Q: The target is an HxlR family transcriptional regulator, or possibly one domain of it: MAVGIQAEGHPGGARRDGFHSDCPGRVLFRHVANRWGVLILTALRHGPLRFAALRDGVDGISEKMLSRNLRDLVRDGLVHREVEPTTPPGVTYSLTPLGEQLAARVHGLLTWVGDHTPDVLAARRRHDEARP

The starting nanobody, numbered sequentially along its chain, is: QVQLQESGGGLVQAGGSLRLSCAASGSTSSILRTGWYRQAPGKEREQVAGIGSDGATYYADSVKGRFTISRDNDTVYLQMNSLKPEDTAVYYCAANARNPGGGLLFLDYWGQGTQVTVSS

Predicted complex (target, then binder):
């Protein structure tokens, strides 16, 4: 069950405090919010890539990790996998409409991080310098 | 830094064709993917087609078989055939590019949009 369906109309309420460990929303969150899920989703924005191009575009990912994460995202309905009728056959990955919605939000998060890392580092320095 | 400029929109009768162009300039070698989106009045923006730097293509089900995306150098084209009134929208080009400073953050660029109107 998708997170939105169970949590609809409830963010901030007492009985809707967040995800339970075994709920479908927590499982989905784990697939999306991990290091590789975030990068894969954002790397697929605006168009498809074949496996090799996606691997090369996501710095530091192994083929095993890419394959595992793509399988989860495809099963979640966020990524579409298509076998091309070429010789040899190619496999492309793209975002579904649902995946596009999510990837846009993830991209916004990464943009915020990029824009505000200097502010965070400055705050950390002020905290560390204020210690007696 | 990438700039995108759309052209080729206009008015066409149902069943007709149009070809949209998205000309990229600037740091175009950093572009990984270019996509076409559309937004009809009162509706959310949706992706209709995309093309990767490796030549891979994507089409939304609503346009599959009627639209063809292609690339020639720094220009991405959307050939739109068998147009229907439902295809009326502002069409936007967008690109996802590598950050020139390195790292994992991808950069988004959007064109200003071009109007496509399909009359019945």
């Amino acid at each position: 069950m998708a997170v939105g369906i169970q949590a609809e109309g409830h963010p901030g309420g007492a009985r809707r405090d967040g995800f339970h460990s075994d709920c479908p929303g927590r499982v989905l969150f784990r697939h999306v919010a991990n290091r590789w899920g975030v990068l894969i989703l954002t790397a697929l924005r605006h168009g498809p890539l074949r496996f090799a191009a996606l691997r090369d575009g996501v710095d530091g990912i192994s083929e095993k990790m890419l394959s595992r994460n793509l399988r989860d995202l495809v099963r979640d309905g966020l990524v579409h996998r298509e076998v091309e009728p070429t010789t040899p056959p190619g496999v492309t990955y793209s975002l579904t409409p649902l995946g596009e919605q999510l990837a846009a939000r993830v991209h916004g998060l990464l943009t915020w991080v990029g824009d505000h890392t200097p502010d965070v580092l400055a705050a950390r320095r002020r905290h560390d310098e204020a210690r007696p | 830094q990438v700039q995108l400029q759309e052209s080729g929109g206009g008015l066409v009768q149902a069943g007709g064709s149009l070809r949209l162009s998205c000309a990229a300039s600037g740091s175009t070698s950093s572009i990984l993917r270019t996509g076409w989106y559309r937004q009809a009045p009162g509706k959310e923006r949706e992706q209709v087609a995309g093309i990767g730097s490796d030549g891979a293509t994507y089409y939304a089900d609503s346009v599959k078989g009627r639209f063809t995306i292609s690339r020639d150098n720094d220009t991405v084209y959307l050939q739109m055939n068998s147009l229907k009134p439902e295809d009326t929208a502002v069409y936007y080009c967008a690109a996802n590019a590598r950050n020139p400073g390195g790292g994992l953050l991808f950069l988004d660029y959007w064109g200003q949009g071009t109007q496509v109107t399909v009359s019945s």

A: All structures and binding outcomes here are predictions, with no experimental measurements behind them.

Q: What does the candidate I51→H + N96→D do?

A: Predicted binding is reduced. Binder I51 in CDR2 only grazes target H46 and P48, while N96 in CDR3 hydrogen-bonds to the target's T42 backbone and lies against H46. Aspartate would lose the amide's ability to donate that bond, but the candidate has no reliable pose, and neither mutation can be singled out.

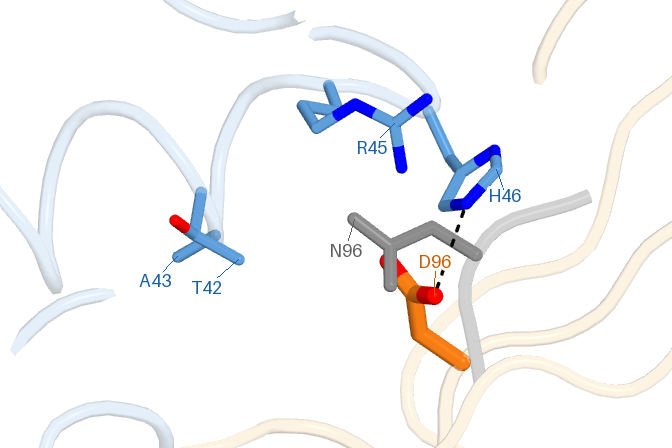
N96→D near target T42, A43, R45 and H46, with the old side chain gray, the new one orange and target residues blue. Dashes in these pictures mark polar contacts in a single prediction; only those that persist from model to model count as bonds in the text.

Q: And G35→K in CDR1?

A: The calculation disfavors it. The glycine just brushes target H46, and with lysine the binder's placement becomes uncertain. A long, charged side chain may be hard to accommodate there.

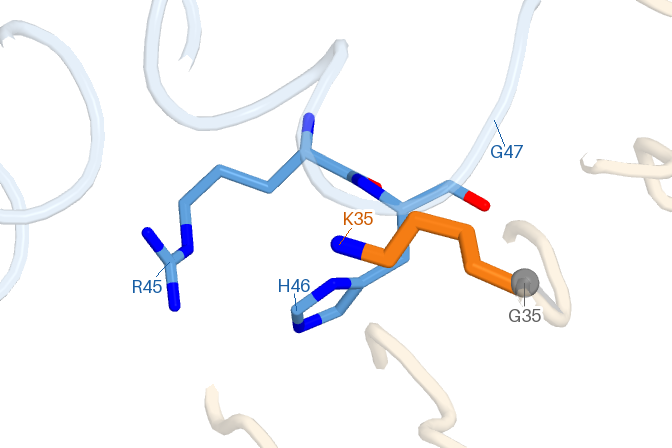
G35→K laid onto the earlier pose, near target R45, H46 and G47.

Q: What about G55→L in CDR2?

A: It ranks lower, without a dependable pose. G55 has only a glancing contact with target R50, which explains little. Glycine may permit a backbone turn that leucine resists.

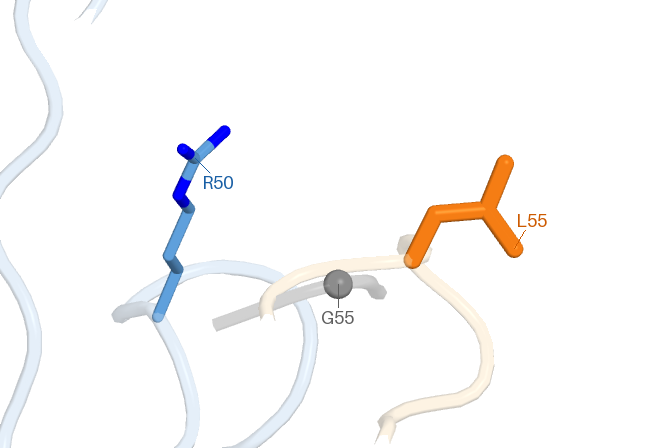
G55→L near target R50.

Q: How does D108→L in CDR3 fare?

A: Predicted affinity decreases. The aspartate forms a salt bridge with target R45, hydrogen-bonds to H46 and rests against H107. Leucine can make neither polar interaction, which may be why no clear binding arrangement emerges.

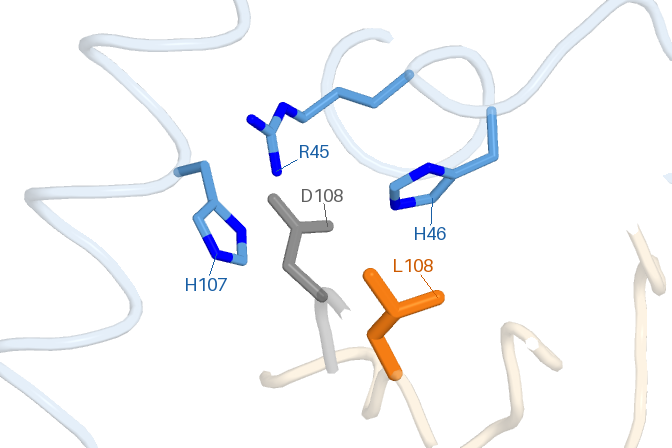
D108→L near target R45, H46 and H107.

Q: What follows from A94→T, at the base of CDR3?

A: Predicted binding is essentially unchanged. Alanine touches target H46, whereas threonine has no lasting contact, and binder R33 loses its contacts with target A43, L44 and R45. These losses carry no evident cost, but without a gain the mutation is left behind.

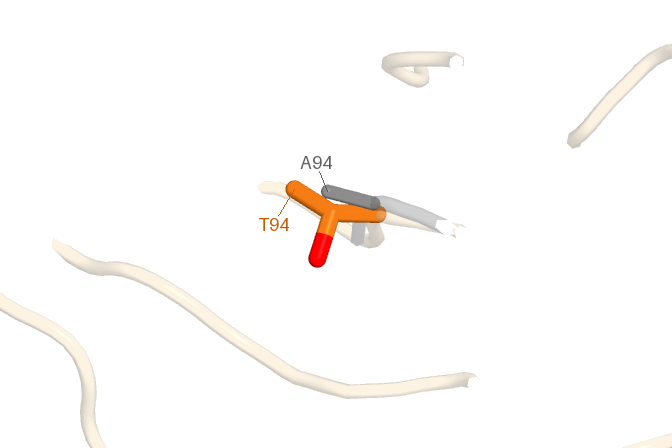
A94→T, with the old binder laid onto the new pose and no target residue close enough to draw.

Q: And L105→Y in CDR3?

A: It ranks about the same. Tyrosine keeps leucine's contact with target L110 and reaches G114 as well. The helix apparently tolerates the larger ring, but the starting sequence remains the working design.

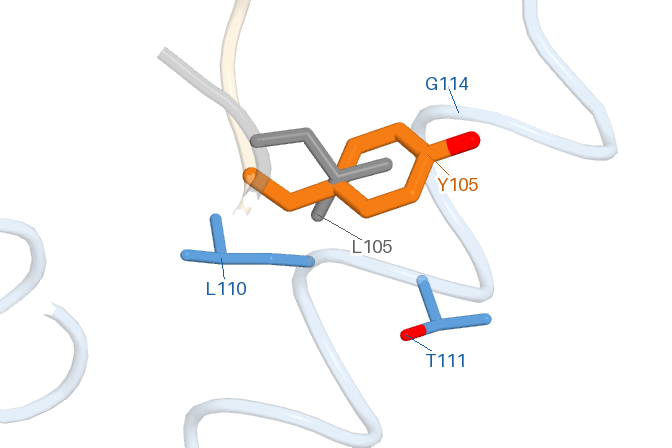
L105→Y near target L110, T111 and G114.

Q: What about P100→R + L105→Y, both in CDR3?

A: Predicted binding is improved, and this becomes the working design. Y105 again meets target L110 and G114, while binder N96 loses contact with target H46. Since tyrosine alone is neutral, the gain points to R100 or the combination. Neither proline nor arginine at 100 touches the target consistently, so the contacts leave the gain unexplained.

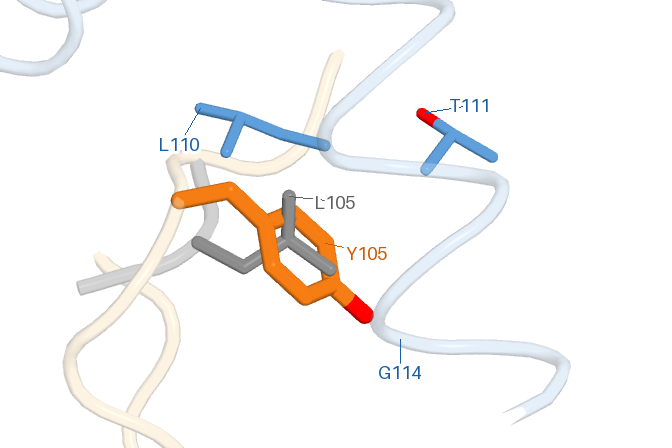
L105→Y in the paired candidate, near target L110, T111 and G114.

Q: How does G35→L compare with that?

A: It ranks lower. In the working design, G35 makes a backbone-to-backbone hydrogen bond with target H46. Leucine trades this for side-chain packing, and the pose shifts: binder L32 reaches target G57, and binder R33 moves from target A43, L44 and R45 toward H46 and G47. Together with the lysine result, this suggests that the position needs to stay small.

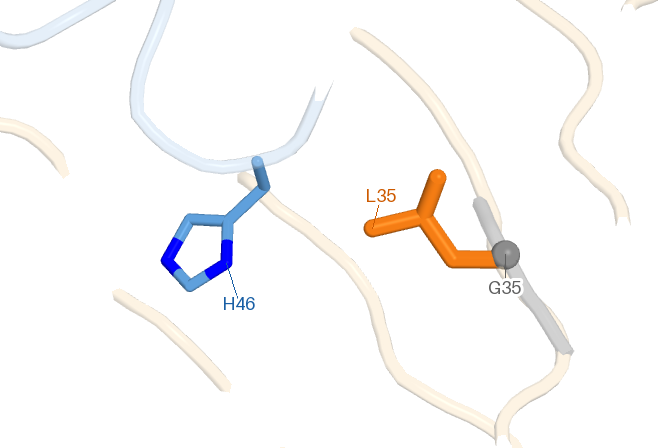
G35→L near target H46, with the old binder laid onto the new pose.

Q: What does N96→W do?

A: Predicted affinity increases greatly, and the mutation joins the working design. Asparagine hydrogen-bonds to the backbone of target T42, A43 and R45 and leans on R45. Tryptophan keeps the bonds to T42 and A43 and sets its ring against both residues and H46. Its advantage is probably a broad packing surface that can still donate a hydrogen bond.

The pose also shifts. Binder L32 now meets target A43 and G57, while binder R33 leaves target A43 and L44 and bonds to the H46 backbone.

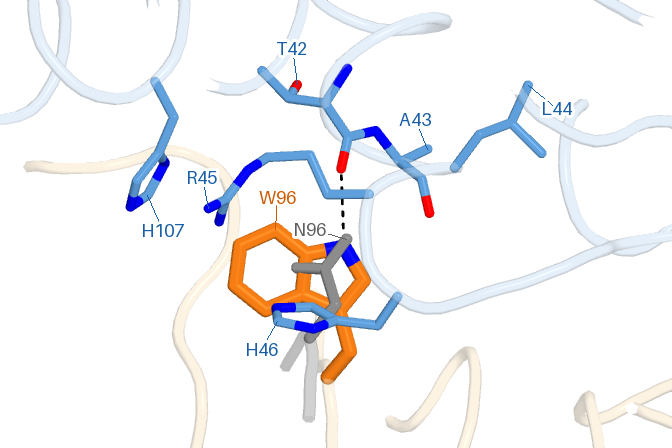
N96→W near target T42, A43, L44, R45, H46 and H107.

Q: And D54→T + F106→N?

A: The calculation strongly disfavors the pair and gives no trustworthy pose. Binder D54 in CDR2 hydrogen-bonds to the backbone of target R50 and A53, while F106 in CDR3 covers target L39, T42, A43 and G57. Threonine changes the hydrogen-bonding geometry, and asparagine puts a polar group on a largely nonpolar patch. Either could be responsible.

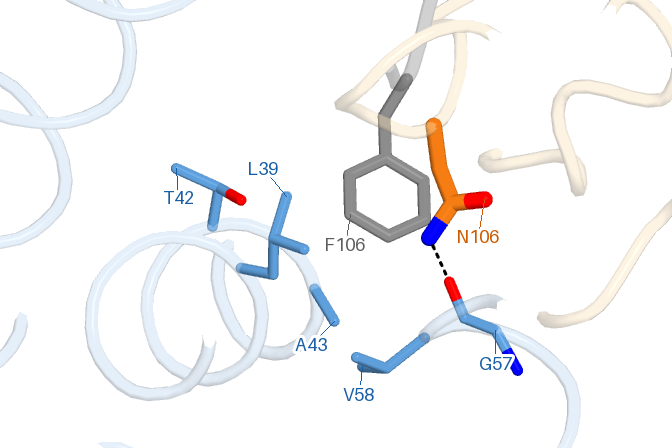
F106→N near target L39, T42, A43, G57 and V58.

Q: What happens with L32→I + W96→A?

A: Predicted binding is greatly reduced, and the pose is unresolved. Binder L32 in CDR1 lies against target A43, L49 and G57, and isoleucine branches differently. Alanine removes the ring and hydrogen bonds that W96 brings to target T42 and A43. That seems the likelier cause, though this candidate cannot separate the two.

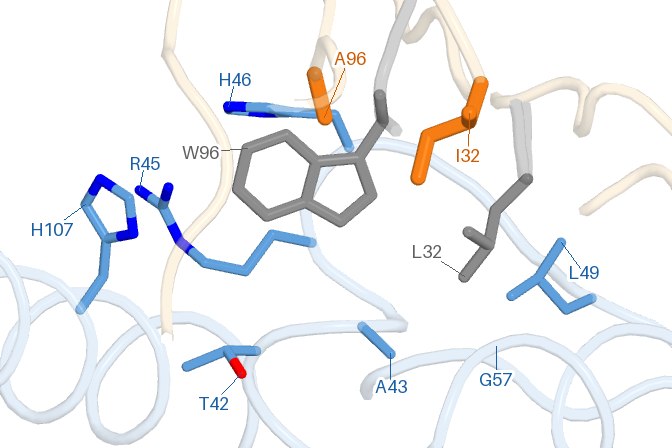
L32→I + W96→A near target T42, A43, R45, H46, L49, G57 and H107.

Q: What about L104→R in CDR3?

A: It ranks far higher and is carried into the working design. Leucine rests on target L110 and T111. Arginine keeps the T111 contact and adds a salt bridge to D115, so it probably suits this helix by combining a nonpolar stem with a charged tip.

Elsewhere, binder F106 exchanges target L39 for L110, and binder L32 lets go of target A43. In CDR2, D54 gains a bond to the target's A52 backbone, and A56 reaches target T92.

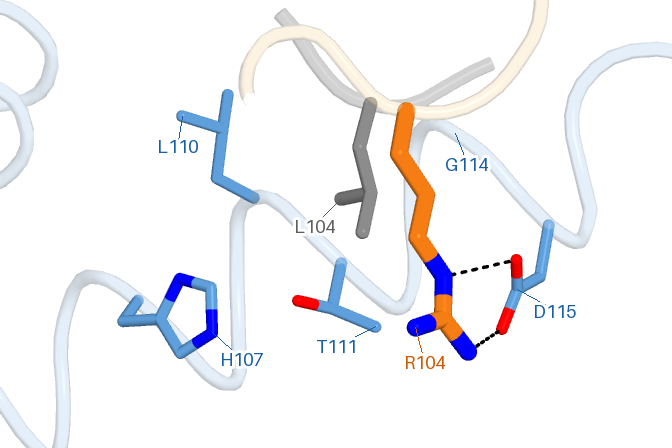
L104→R near target H107, L110, T111, G114 and D115.

Q: How does R104→M + F106→L fare?

A: Predicted affinity decreases sharply, with no convincing pose. Methionine cannot form the salt bridge to target D115, and leucine offers less surface than phenylalanine to target T42, A43 and L110. Both losses may matter.

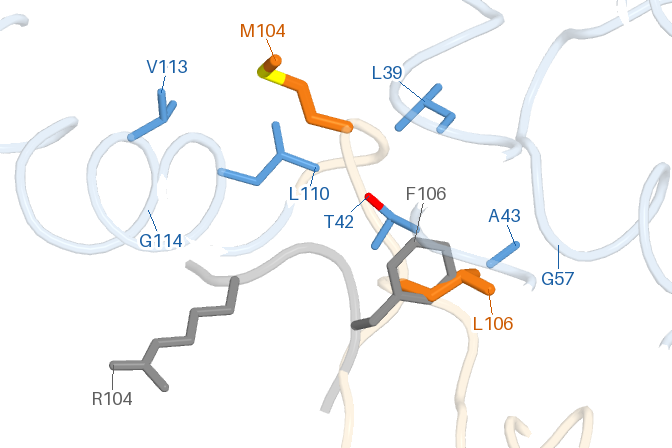
R104→M + F106→L near target L39, T42, A43, G57, L110, V113 and G114.

Q: And F106→V alone?

A: It is strongly disfavored by the calculation, and the binder's position is uncertain. Valine is hydrophobic but probably too short to span target T42, A43 and L110 as the ring does. This isolates position 106 as important and suggests that it contributes to the earlier results with asparagine and leucine.

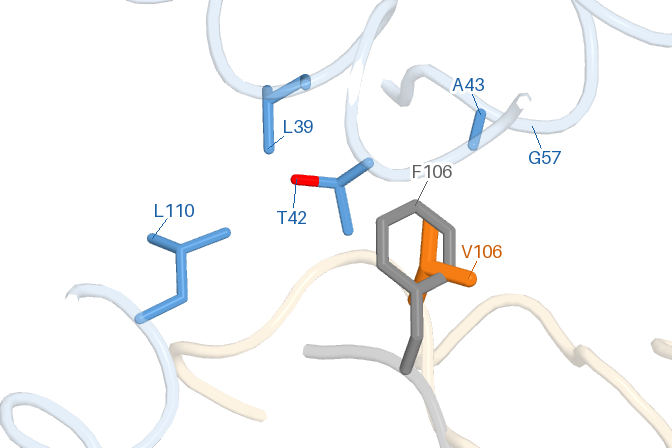
F106→V near target L39, T42, A43, G57 and L110.

Q: What does R33→G + R98→Q do?

A: The candidate ranks far lower. Binder R33 in CDR1 hydrogen-bonds to the backbone of target H46 and P48 and lies along H46 and G47, whereas glycine scarcely reaches H46. In CDR3, R98 loses its salt bridge to target D59, with glutamine bonding to the target's G57 backbone instead.

Binder Y37 gains contact with target H46 and binder D54 a salt bridge with target R50, but D54 and W96 both lose bonds to the target backbone. How the cost divides between the mutations is unknown.

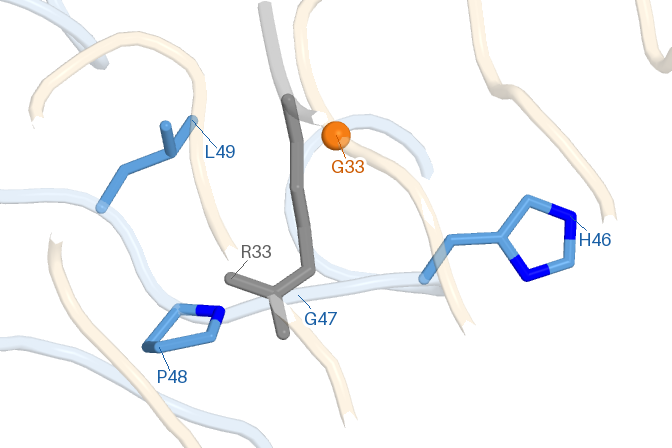
R33→G near target H46, G47, P48 and L49.

Q: What about W96→L?

A: Predicted binding is reduced. Leucine touches target A43 and H46, but the backbone hydrogen bonds to T42 and A43 disappear, and binder D54 and A56 lose contacts too. New polar interactions from binder Y37, Y105 and D108 do not compensate. Hydrophobic packing alone appears unable to replace tryptophan.

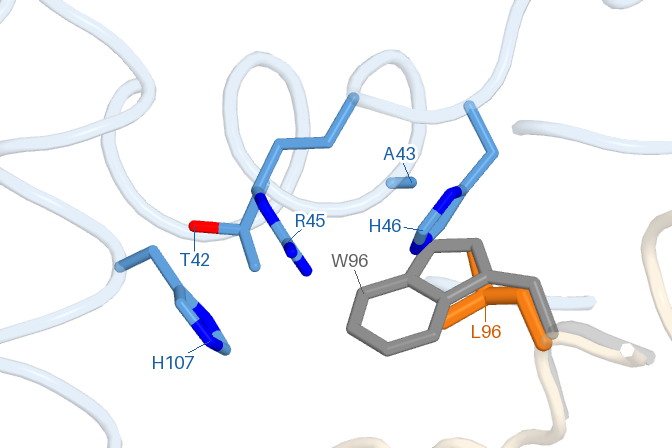
W96→L near target T42, A43, R45, H46 and H107.

Q: And Y58→F in CDR2?

A: Predicted affinity stays about level. Both rings sit against target P48, so the hydroxyl seems dispensable. The working design keeps tyrosine.

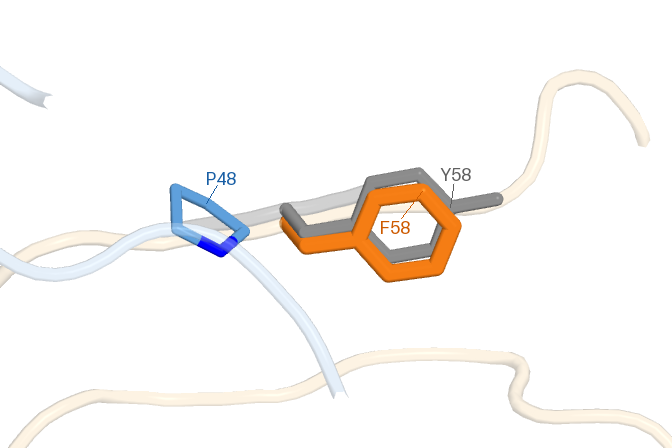
Y58→F near target P48.

Q: How does W96→Q + D108→S compare?

A: Predicted binding is much reduced. Glutamine retains contact with target H46 but loses tryptophan's bonds to T42 and A43. Serine gives up aspartate's hydrogen bond to H46 and hardly reaches it. Binder R33 gains contacts, while binder D54 loses several around target R50, A52 and A53. Weaker anchoring around H46 is a plausible cause, though neither mutation is isolated.

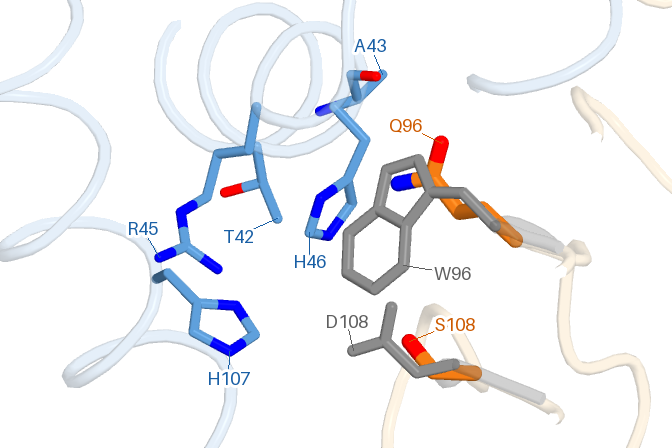
W96→Q + D108→S near target T42, A43, R45, H46 and H107.

Q: Which design ranks highest overall?

A: The working design with N96→W + P100→R + L104→R + L105→Y ranks far above the start and has a confidently predicted interface. Its sequence is: QVQLQESGGGLVQAGGSLRLSCAASGSTSSILRTGWYRQAPGKEREQVAGIGSDGATYYADSVKGRFTISRDNDTVYLQMNSLKPEDTAVYYCAAWARNRGGGRYFLDYWGQGTQVTVSS

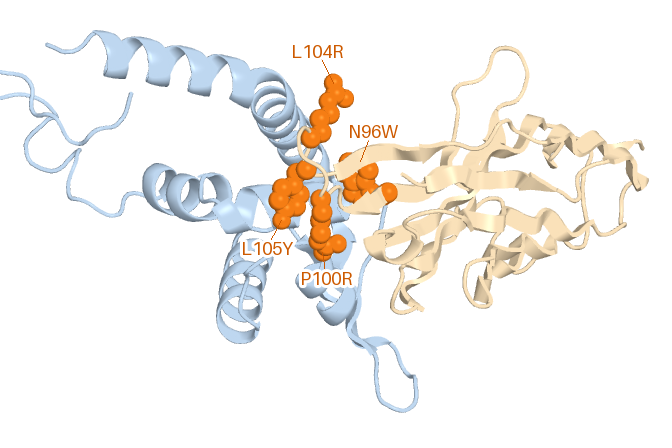
The whole final complex, with the target pale blue, the binder pale orange and side chains that differ from the start as orange spheres.

Q: What does this target want from a binder?

A: The predictions favor large aromatic side chains against target T42 and A43. Binder W96 supplies both packing and hydrogen bonding and extends to target H46, while F106 bridges to target L110.

They also favor positive charge facing the target's aspartates, most clearly binder R104 with target D115. In the final model, binder R98 and R100 both pair with target D59, and R100 bonds to the target's D56 backbone, although neither arginine's contribution is isolated.

Around the target's H46–R50 loop, the predictions support keeping glycine at binder positions 35 and 55 and aspartate at 108. Binder R33 and D54 bond to the target backbone here and look worth keeping, though each is changed only alongside another mutation. There is more latitude at binder position 58, where either ring suits target P48, and at 105, where leucine or tyrosine can meet target L110.

The calculation disfavors bulk at those glycines, smaller side chains in place of W96 or F106, and a nonpolar replacement for D108.